Q: How does a binder grip a patch made largely of loops, where aromatic rings and methionines lie among charged side chains and bare backbone? The target is a YdhG-like domain-containing protein, and the binder is a nanobody.

Target: MVQSKAADVDTFLADADPARRPWLEKLRQMVRTNLPGHVEGMQWGMPVYSVDGKAIIAFASQKQYVSIYLTGVTIPPQHEEAWSKLDHGKGCVRFRKAEKIEFDLLAAILRDGVKA

Starting nanobody: QVQLQESGGGLVQAGGSLRLSCAASGNTSRINAMGWYRQAPGKEREFVASITRGGITEYADSVKGRFTISRDNAKNTVYLQMNSLKPEDTAVYYCAVLYFEDLEYQDMRIYWGQGTQVTVSS

This is the structural model for those sequences.
């Protein structure tokens, strides 16, 4: 597990692998756009996004993939089929190629799943 | 699973110090990071500090320079040294561990202690 020493998300992104950085920046913007009322911060060595003190989503740049943790999200029924095709665990998803991150699907899951 | 045992809370005068401890037992090999959150009456629980297994620390802005988090890996214990305490630090302090249920996917789960009261009198 790769954990960042960065004190904030701006620094986390500046330190990121240049090949992944544009995609991690896009991921940050997608989360921020689709999570109104969020607080962004570094916790546990990764960017964490919280609403009302509850961690909702986090992401990390691992050695072999980008991991996205949906700790405060329930996968909505209308997104379950698309979700099932991803390389996912119980509450996380990983993308070996950052350019293949499913930004539109993840944005929809955030908009629909946090309110549950 | 893991069990958490907190200690070190209490009543202290403003400007004073306390040291919180939290010992973890059980399947501790899956603990990636340990930390502290706090909840004041009528407020939401908030992040205070975290430390990873590798010693990477993070602090909330409100406690930087006053609080120090550390861990003893052999004892699976995290400590929070709280100096220059203010009445605003009054809260229930919760030990938290970031626990990986599945090491391949690194499914995150936060386990919480039962909390220990810290009261700072003016």
């Amino acid at each position: 597990m790769v954990q960042s020493k960065a004190a904030d998300v701006d620094t986390f992104l500046a330190d990121a692998d240049p090949a992944r950085r544009p995609w991690l920046e896009k991921l940050r913007q997608m989360v921020r756009t689709n999570l109104p009322g969020h607080v962004e911060g570094m916790q546990w060595g990764m960017p964490v996004y919280s609403v009302d003190g509850k961690a909702i989503i986090a992401f990390a740049s691992q050695k072999q993939y980008v991991s996205i943790y949906l700790t405060g999200v329930t996968i909505p029924p209308q997104h379950e089929e698309a979700w099932s095709k991803l390389d996912h665990g119980k509450g996380c998803v990983r993308f070996r190629k950052a350019e293949k991150i499913e930004f539109d699907l993840l944005a929809a899951i955030l908009r629909d799943g946090v309110k549950a | 699973q893991v069990q958490l045992q907190e200690s070190g809370g209490g009543l202290v005068q403003a400007g004073g110090s306390l040291r919180l401890s939290c010992a973890a037992s059980g399947n501790t090999s899956r603990i990636n990071a340990m930390g502290w959150y706090r909840q004041a009456p009528g407020k939401e629980r908030e992040f205070v500090a975290s430390i990873t297994r590798g010693g990477i620390t993070e602090y909330a802005d409100s406690v930087k320079g006053r609080f120090t988090i550390s861990r003893d890996n052999a004892k699976n214990t995290v400590y929070l040294q709280m100096n220059s305490l203010k009445p605003e630090d009054t809260a229930v302090y919760y030990c938290a561990v970031l626990y990986f249920e599945d090491l391949e996917y690194q499914d995150m789960r936060i386990y919480w202690g039962q909390g220990t009261q810290v009261t700072v009198s003016s």

A: In principle, it covers the greasy groups and finds partners for any polar groups it takes out of water. Here structures and outcomes alike are computed, with no assay behind any verdict. Numbering runs sequentially along each chain, not by an antibody scheme. Each candidate is compared with the reference, the best design so far.

Q: Binder I56, in CDR2, rests against target Q3, S4 and K5. Is there any binding benefit from I to M at position 56?

A: None, it is a predicted liability, and the starting design remains the reference. No reliable pose emerges, so it is only a guess that flexible methionine fits less well than branched isoleucine.

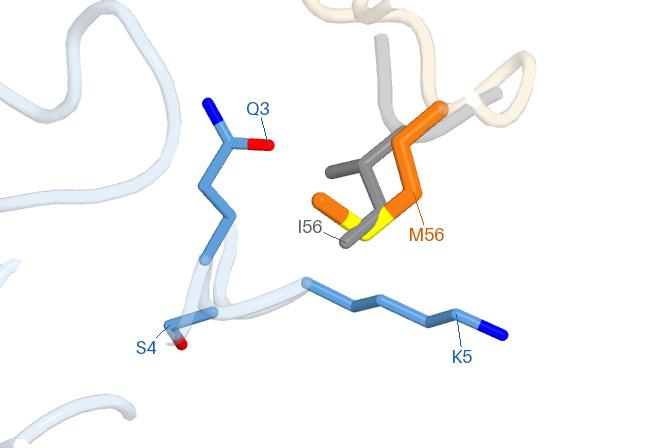
I to M at position 56 beside target Q3, S4 and K5, with the old side chain gray, the new one orange and target residues blue. Only one of the repeated predictions is pictured each time, with dashes for its possible hydrogen bonds; the text follows the consensus of the predictions, so the two can differ.

Q: Binder E58, also in CDR2, touches target M42. Does E to Q at position 58 improve binding?

A: Yes, predicted binding improves greatly, and this becomes the reference. Glutamine keeps the M42 contact and hydrogen-bonds to the target backbone at S4, A6, W44 and G45. Its amide can donate hydrogen bonds as well as accept them, which probably suits this site better than a charged carboxylate.

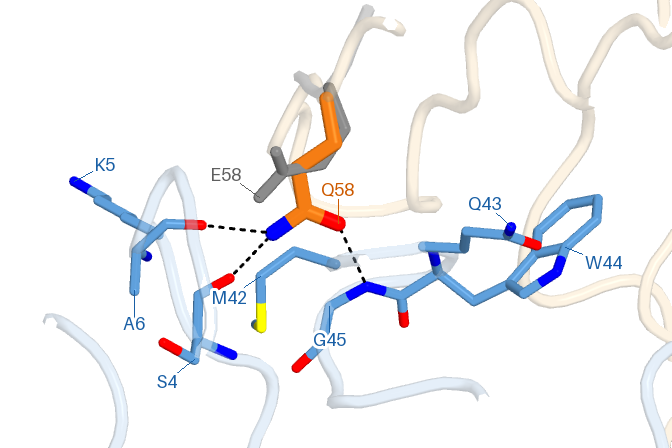
E to Q at position 58, with target S4, A6, M42, W44 and G45.

Q: Binder A33, in CDR1, sits against target W44. Is A to L at position 33 better, worse or a tie?

A: Far worse in the prediction. The candidate cannot be placed with confidence; plausibly, leucine needs more room than the tryptophan leaves.

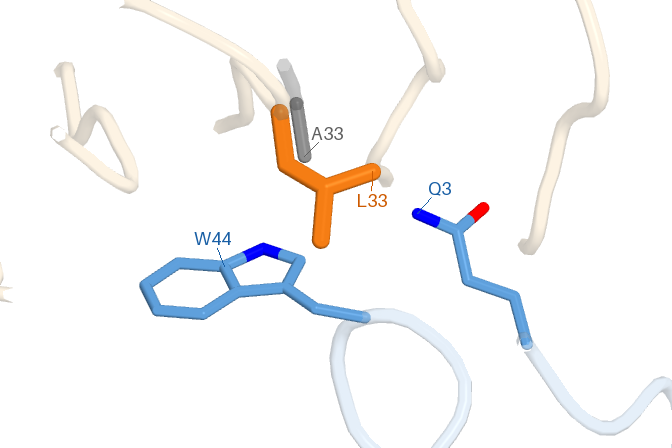
A to L at position 33, with target Q3 and W44.

Q: Binder S50, in CDR2, touches target W44 and hydrogen-bonds to its backbone. Does S to E at position 50 favour binding or disfavour it?

A: Disfavours it, as modelled. Glutamate keeps those contacts and reaches target Q43, but binder Y37 stops packing against W44, and binder I56 and Q58 lose contacts with target S4. The larger, charged group may unsettle its neighbours.

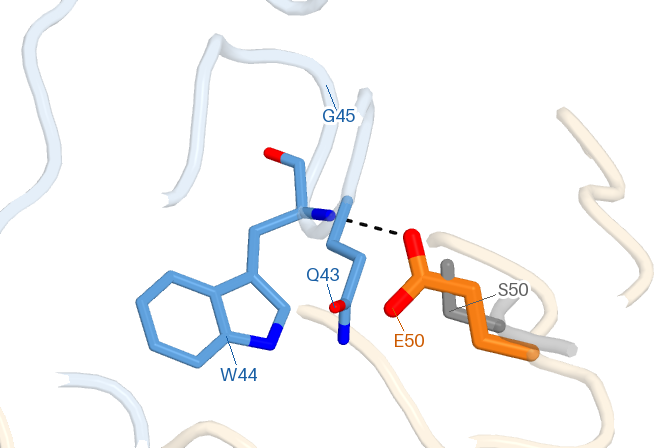
S to E at position 50, with target Q43, W44 and G45.

Q: Binder N32, in CDR1, only grazes target M1 and Q3. Does N to F at position 32 bring any benefit?

A: Yes, a predicted benefit, so F32 joins Q58 in the reference. The ring lies against both target residues, and binder T52 and G54 gain hydrogen bonds to Q3, although binder Y105 leaves target D87. Phenylalanine seems to fill space that asparagine leaves open.

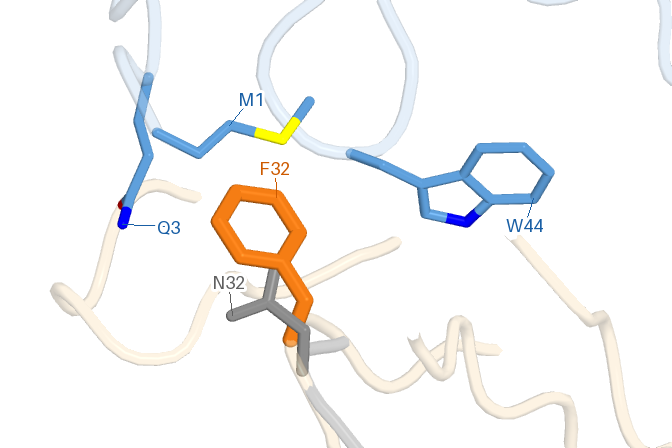
N to F at position 32, with target M1, Q3 and W44.

Q: Binder Q106, in CDR3, now meets target G89, C92 and R94. Does Q to E at position 106 improve binding?

A: No, computed binding is worse. Glutamate hydrogen-bonds to target Y69 instead, while binder F100 loses Y69 and binder E104 loses its salt bridge to target R94. The added charge apparently rearranges the loop at the expense of existing contacts.

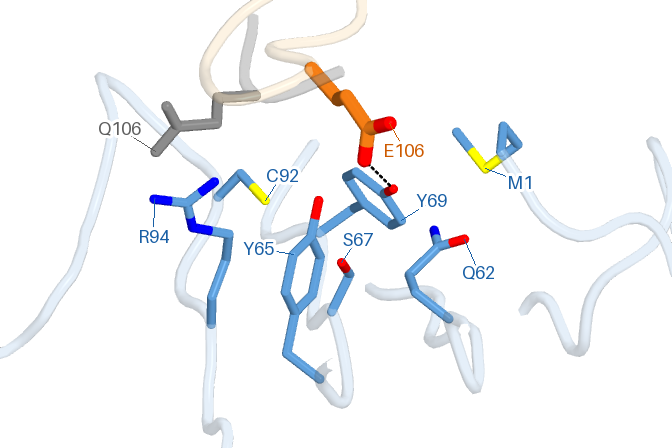
Q to E at position 106, with target Y69, C92 and R94.

Q: Binder Y105 leans on target M1, and its backbone hydrogen-bonds to target Y69. How does Y to W at position 105 rate: better, worse or tie?

A: A predicted tie, so tyrosine stays. Tryptophan keeps both interactions, and binder D107 gains a hydrogen bond to the backbone of target K90. Either aromatic ring seems adequate here.

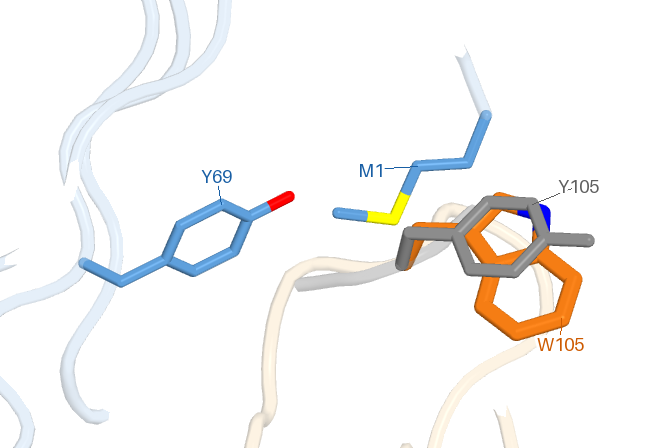
Y to W at position 105, with target M1 and Y69.

Q: Binder I56 still lies along target Q3, S4 and K5. Is I to N at position 56 favourable or unfavourable?

A: Unfavourable, by prediction. Asparagine hydrogen-bonds to the Q3 backbone and touches K5, but loses S4. The polar bond probably fails to repay the lost nonpolar packing.

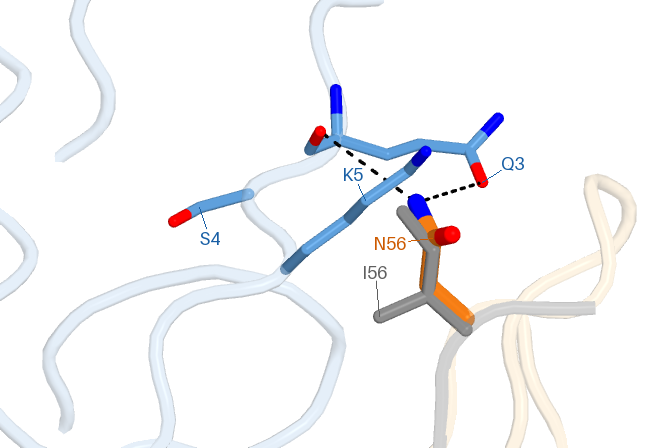
I to N at position 56, with target Q3, S4 and K5.

Q: Binder M108, in CDR3, contacts target Y69 and T71. Is anything gained from M to E at position 108?

A: Nothing, it is a severe predicted liability. There is no dependable pose to inspect, but pulling a carboxylate out of water to sit against a tyrosine ring is likely to be costly.

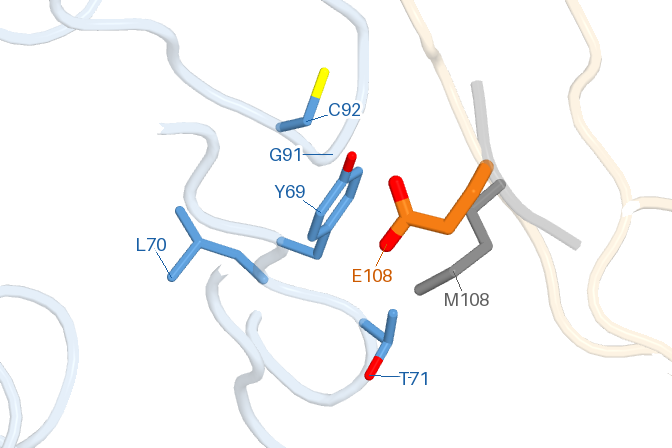
M to E at position 108, with target Y69, T71 and G91.

Q: Binder L98, in CDR3, presses against target W44. Does L to D at position 98 strengthen binding?

A: No, expected binding is much weaker, and the pose is uncertain. Aspartate presumably removes the tryptophan's hydrophobic cover and leaves a charge in its place.

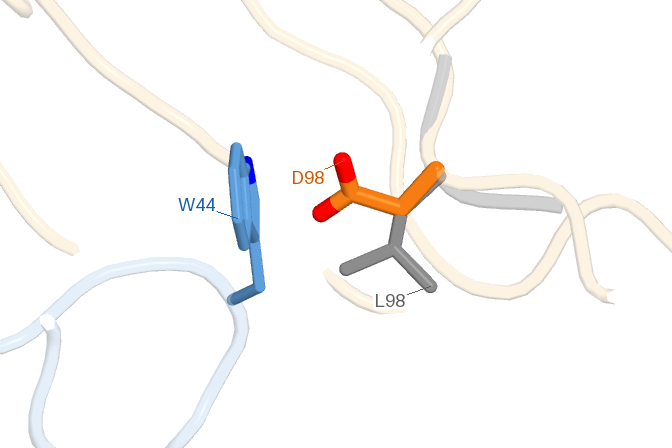
L to D at position 98, laid onto the earlier design's pose beside target W44.

Q: With F32 in place, binder S50 still touches target W44 and bonds to its backbone. In this setting, is S to E at position 50 better, worse or level?

A: Far worse, as computed. Glutamate again keeps the backbone bond and touches target Q43 and W44, but now binder A33 and Y37 both lose their packing against W44. Losing in both backgrounds suggests that the position needs something small and uncharged.

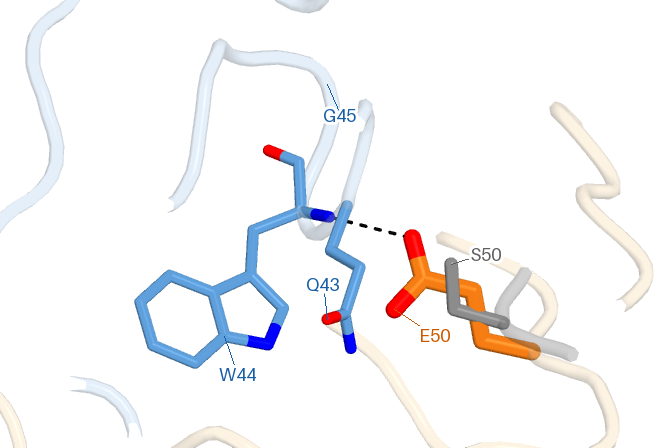
S to E at position 50, with target Q43, W44 and G45.

Q: Binder G54, in CDR2, hydrogen-bonds through its backbone to target Q3. Does G to L at position 54 help or hinder?

A: It hinders predicted binding. Leucine touches Q3, but the hydrogen bond goes and CDR3 contacts shift, breaking the salt bridge to target R94. Glycine may permit a backbone turn that leucine strains.

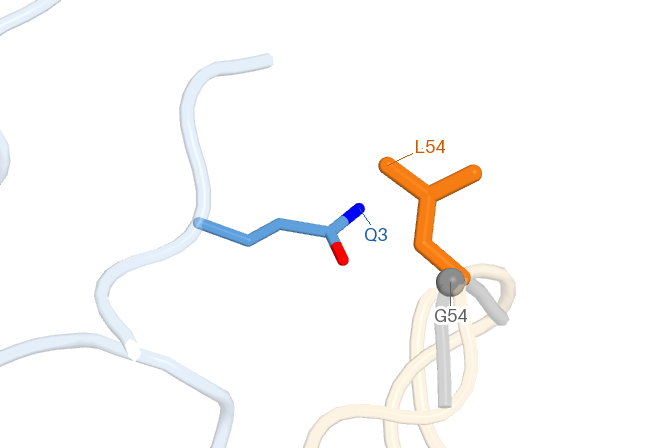
G to L at position 54, with target Q3.

Q: Binder F100, in CDR3, lies against target M1 and Y69. Is there any advantage in F to K at position 100?

A: None, it is modelled as a setback. Lysine finds no lasting target contact, and binder Y105 also loses its hold on M1 and Y69. The phenyl ring probably both covers these residues and supports the neighbouring loop.

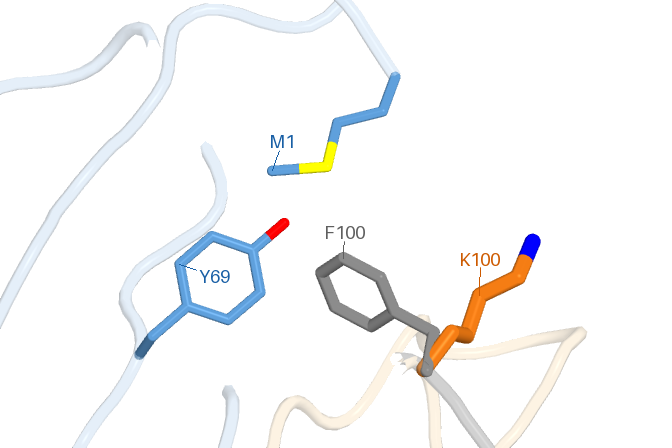
F to K at position 100, with target M1 and Y69.

Q: Binder I56 contacts target Q3, S4 and K5. Does I to L at position 56 improve binding?

A: No, predicted binding falls sharply. Leucine keeps Q3 and K5 but misses S4, and binder Y37 and S50 stop packing against target W44. Since methionine and asparagine also lose, isoleucine's shape, branched close to the backbone, seems to matter beyond its greasiness.

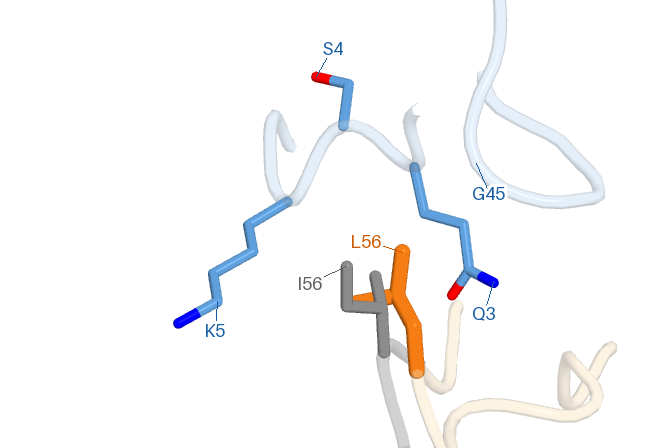
I to L at position 56, with target Q3, S4, K5 and G45.

Q: Binder E104 forms a salt bridge with target R94. Which describes E to Y at position 104: better, worse or tie?

A: Worse, in the prediction. Tyrosine only brushes R94, and binder Q106 loses its contact with that arginine too. The missing charge pair is the likeliest cause.

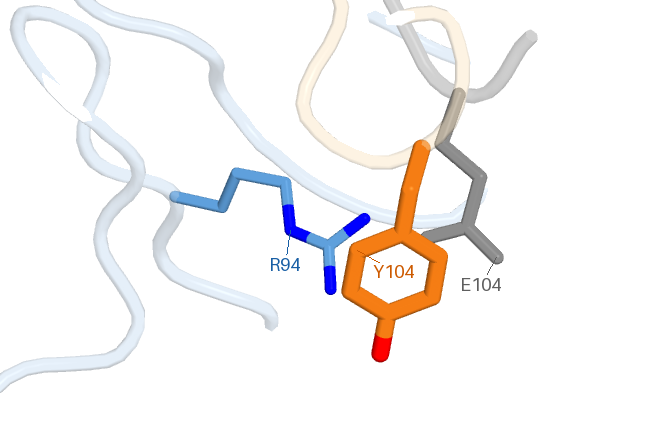
E to Y at position 104, with target R94.

Q: Binder Q58 touches target M42 and bonds to the target backbone at S4, A6, W44 and G45. Does Q to I at position 58 favour binding or disfavour it?

A: It is predicted to disfavour it strongly. Isoleucine touches target M42 and Q43, but its side chain cannot hydrogen-bond. With glutamate also far behind, the neutral amide looks like the essential feature.

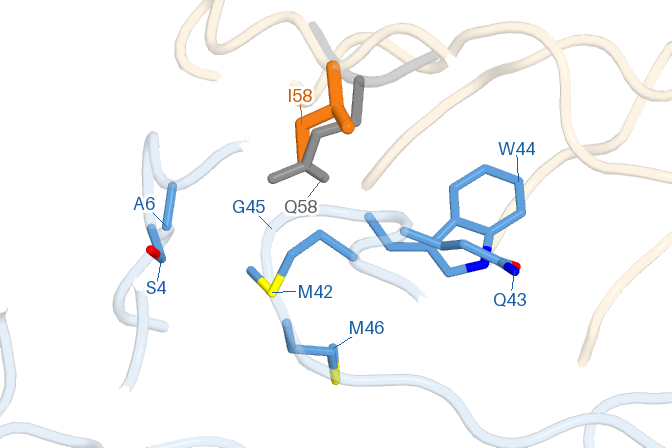
Q to I at position 58, with target S4, A6, M42, Q43, W44 and G45.

Q: Binder M108 rests on target Y69 and T71. Is there any binding benefit from M to P at position 108?

A: Yes, a computed benefit, and this becomes the reference. Proline keeps both contacts and adds target G91. Binder Q106 gains backbone-to-backbone hydrogen bonds with target K90 and G91, and binder I110 reaches T71. Unlike glutamate, proline keeps the spot nonpolar, and its ring may hold CDR3 in a shape suited to backbone pairing.

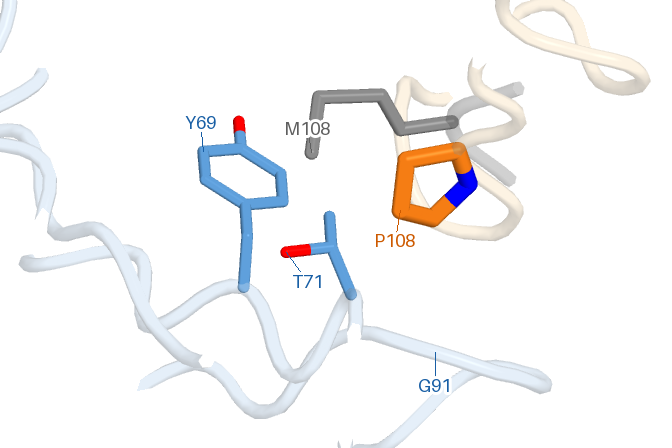
M to P at position 108, with target Y69, T71 and G91.

Q: Which design comes out best overall?

A: The one carrying E to Q at position 58, N to F at position 32 and M to P at position 108. Its predicted binding is far better than the starting design's, and its interface is modelled with confidence.

Its sequence: QVQLQESGGGLVQAGGSLRLSCAASGNTSRIFAMGWYRQAPGKEREFVASITRGGITQYADSVKGRFTISRDNAKNTVYLQMNSLKPEDTAVYYCAVLYFEDLEYQDPRIYWGQGTQVTVSS

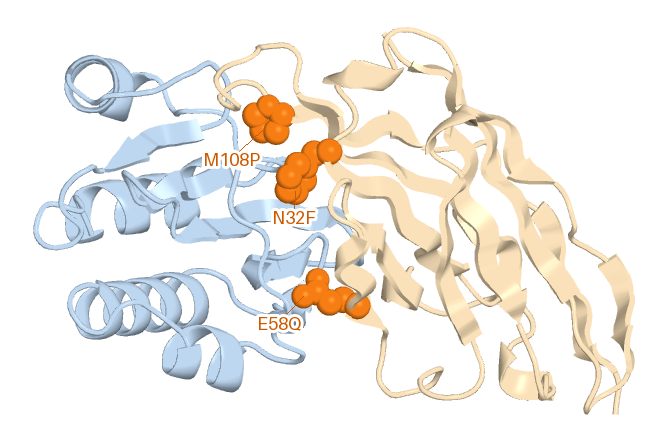
The whole final complex, with the target pale blue, the binder pale orange and the side chains that differ from the start as orange spheres.

Q: What does this target want from a binder?

A: The predictions favour a close fit around target W44, with small side chains at binder positions 33 and 50 and a hydrophobic leucine at 98. Beside them, glutamine at 58 supplies a neutral amide for the target's backbone. Along the target's N-terminus, they favour phenylalanine at binder position 32, glycine at 54 and isoleucine specifically at 56.

In CDR3, they favour phenylalanine at 100 against target M1 and Y69, an acid at 104 opposite target R94, neutral glutamine at 106, and proline at 108 against target Y69, T71 and G91. Binder position 105 accepts tyrosine or tryptophan.

The swaps to avoid, by these predictions, put acids at binder positions 50, 58, 98, 106 or 108, lysine at 100, or extra bulk at 33 or 54. Trading the hydrogen bonds at 58 or the salt bridge at 104 for a greasier side chain is also expected to weaken binding.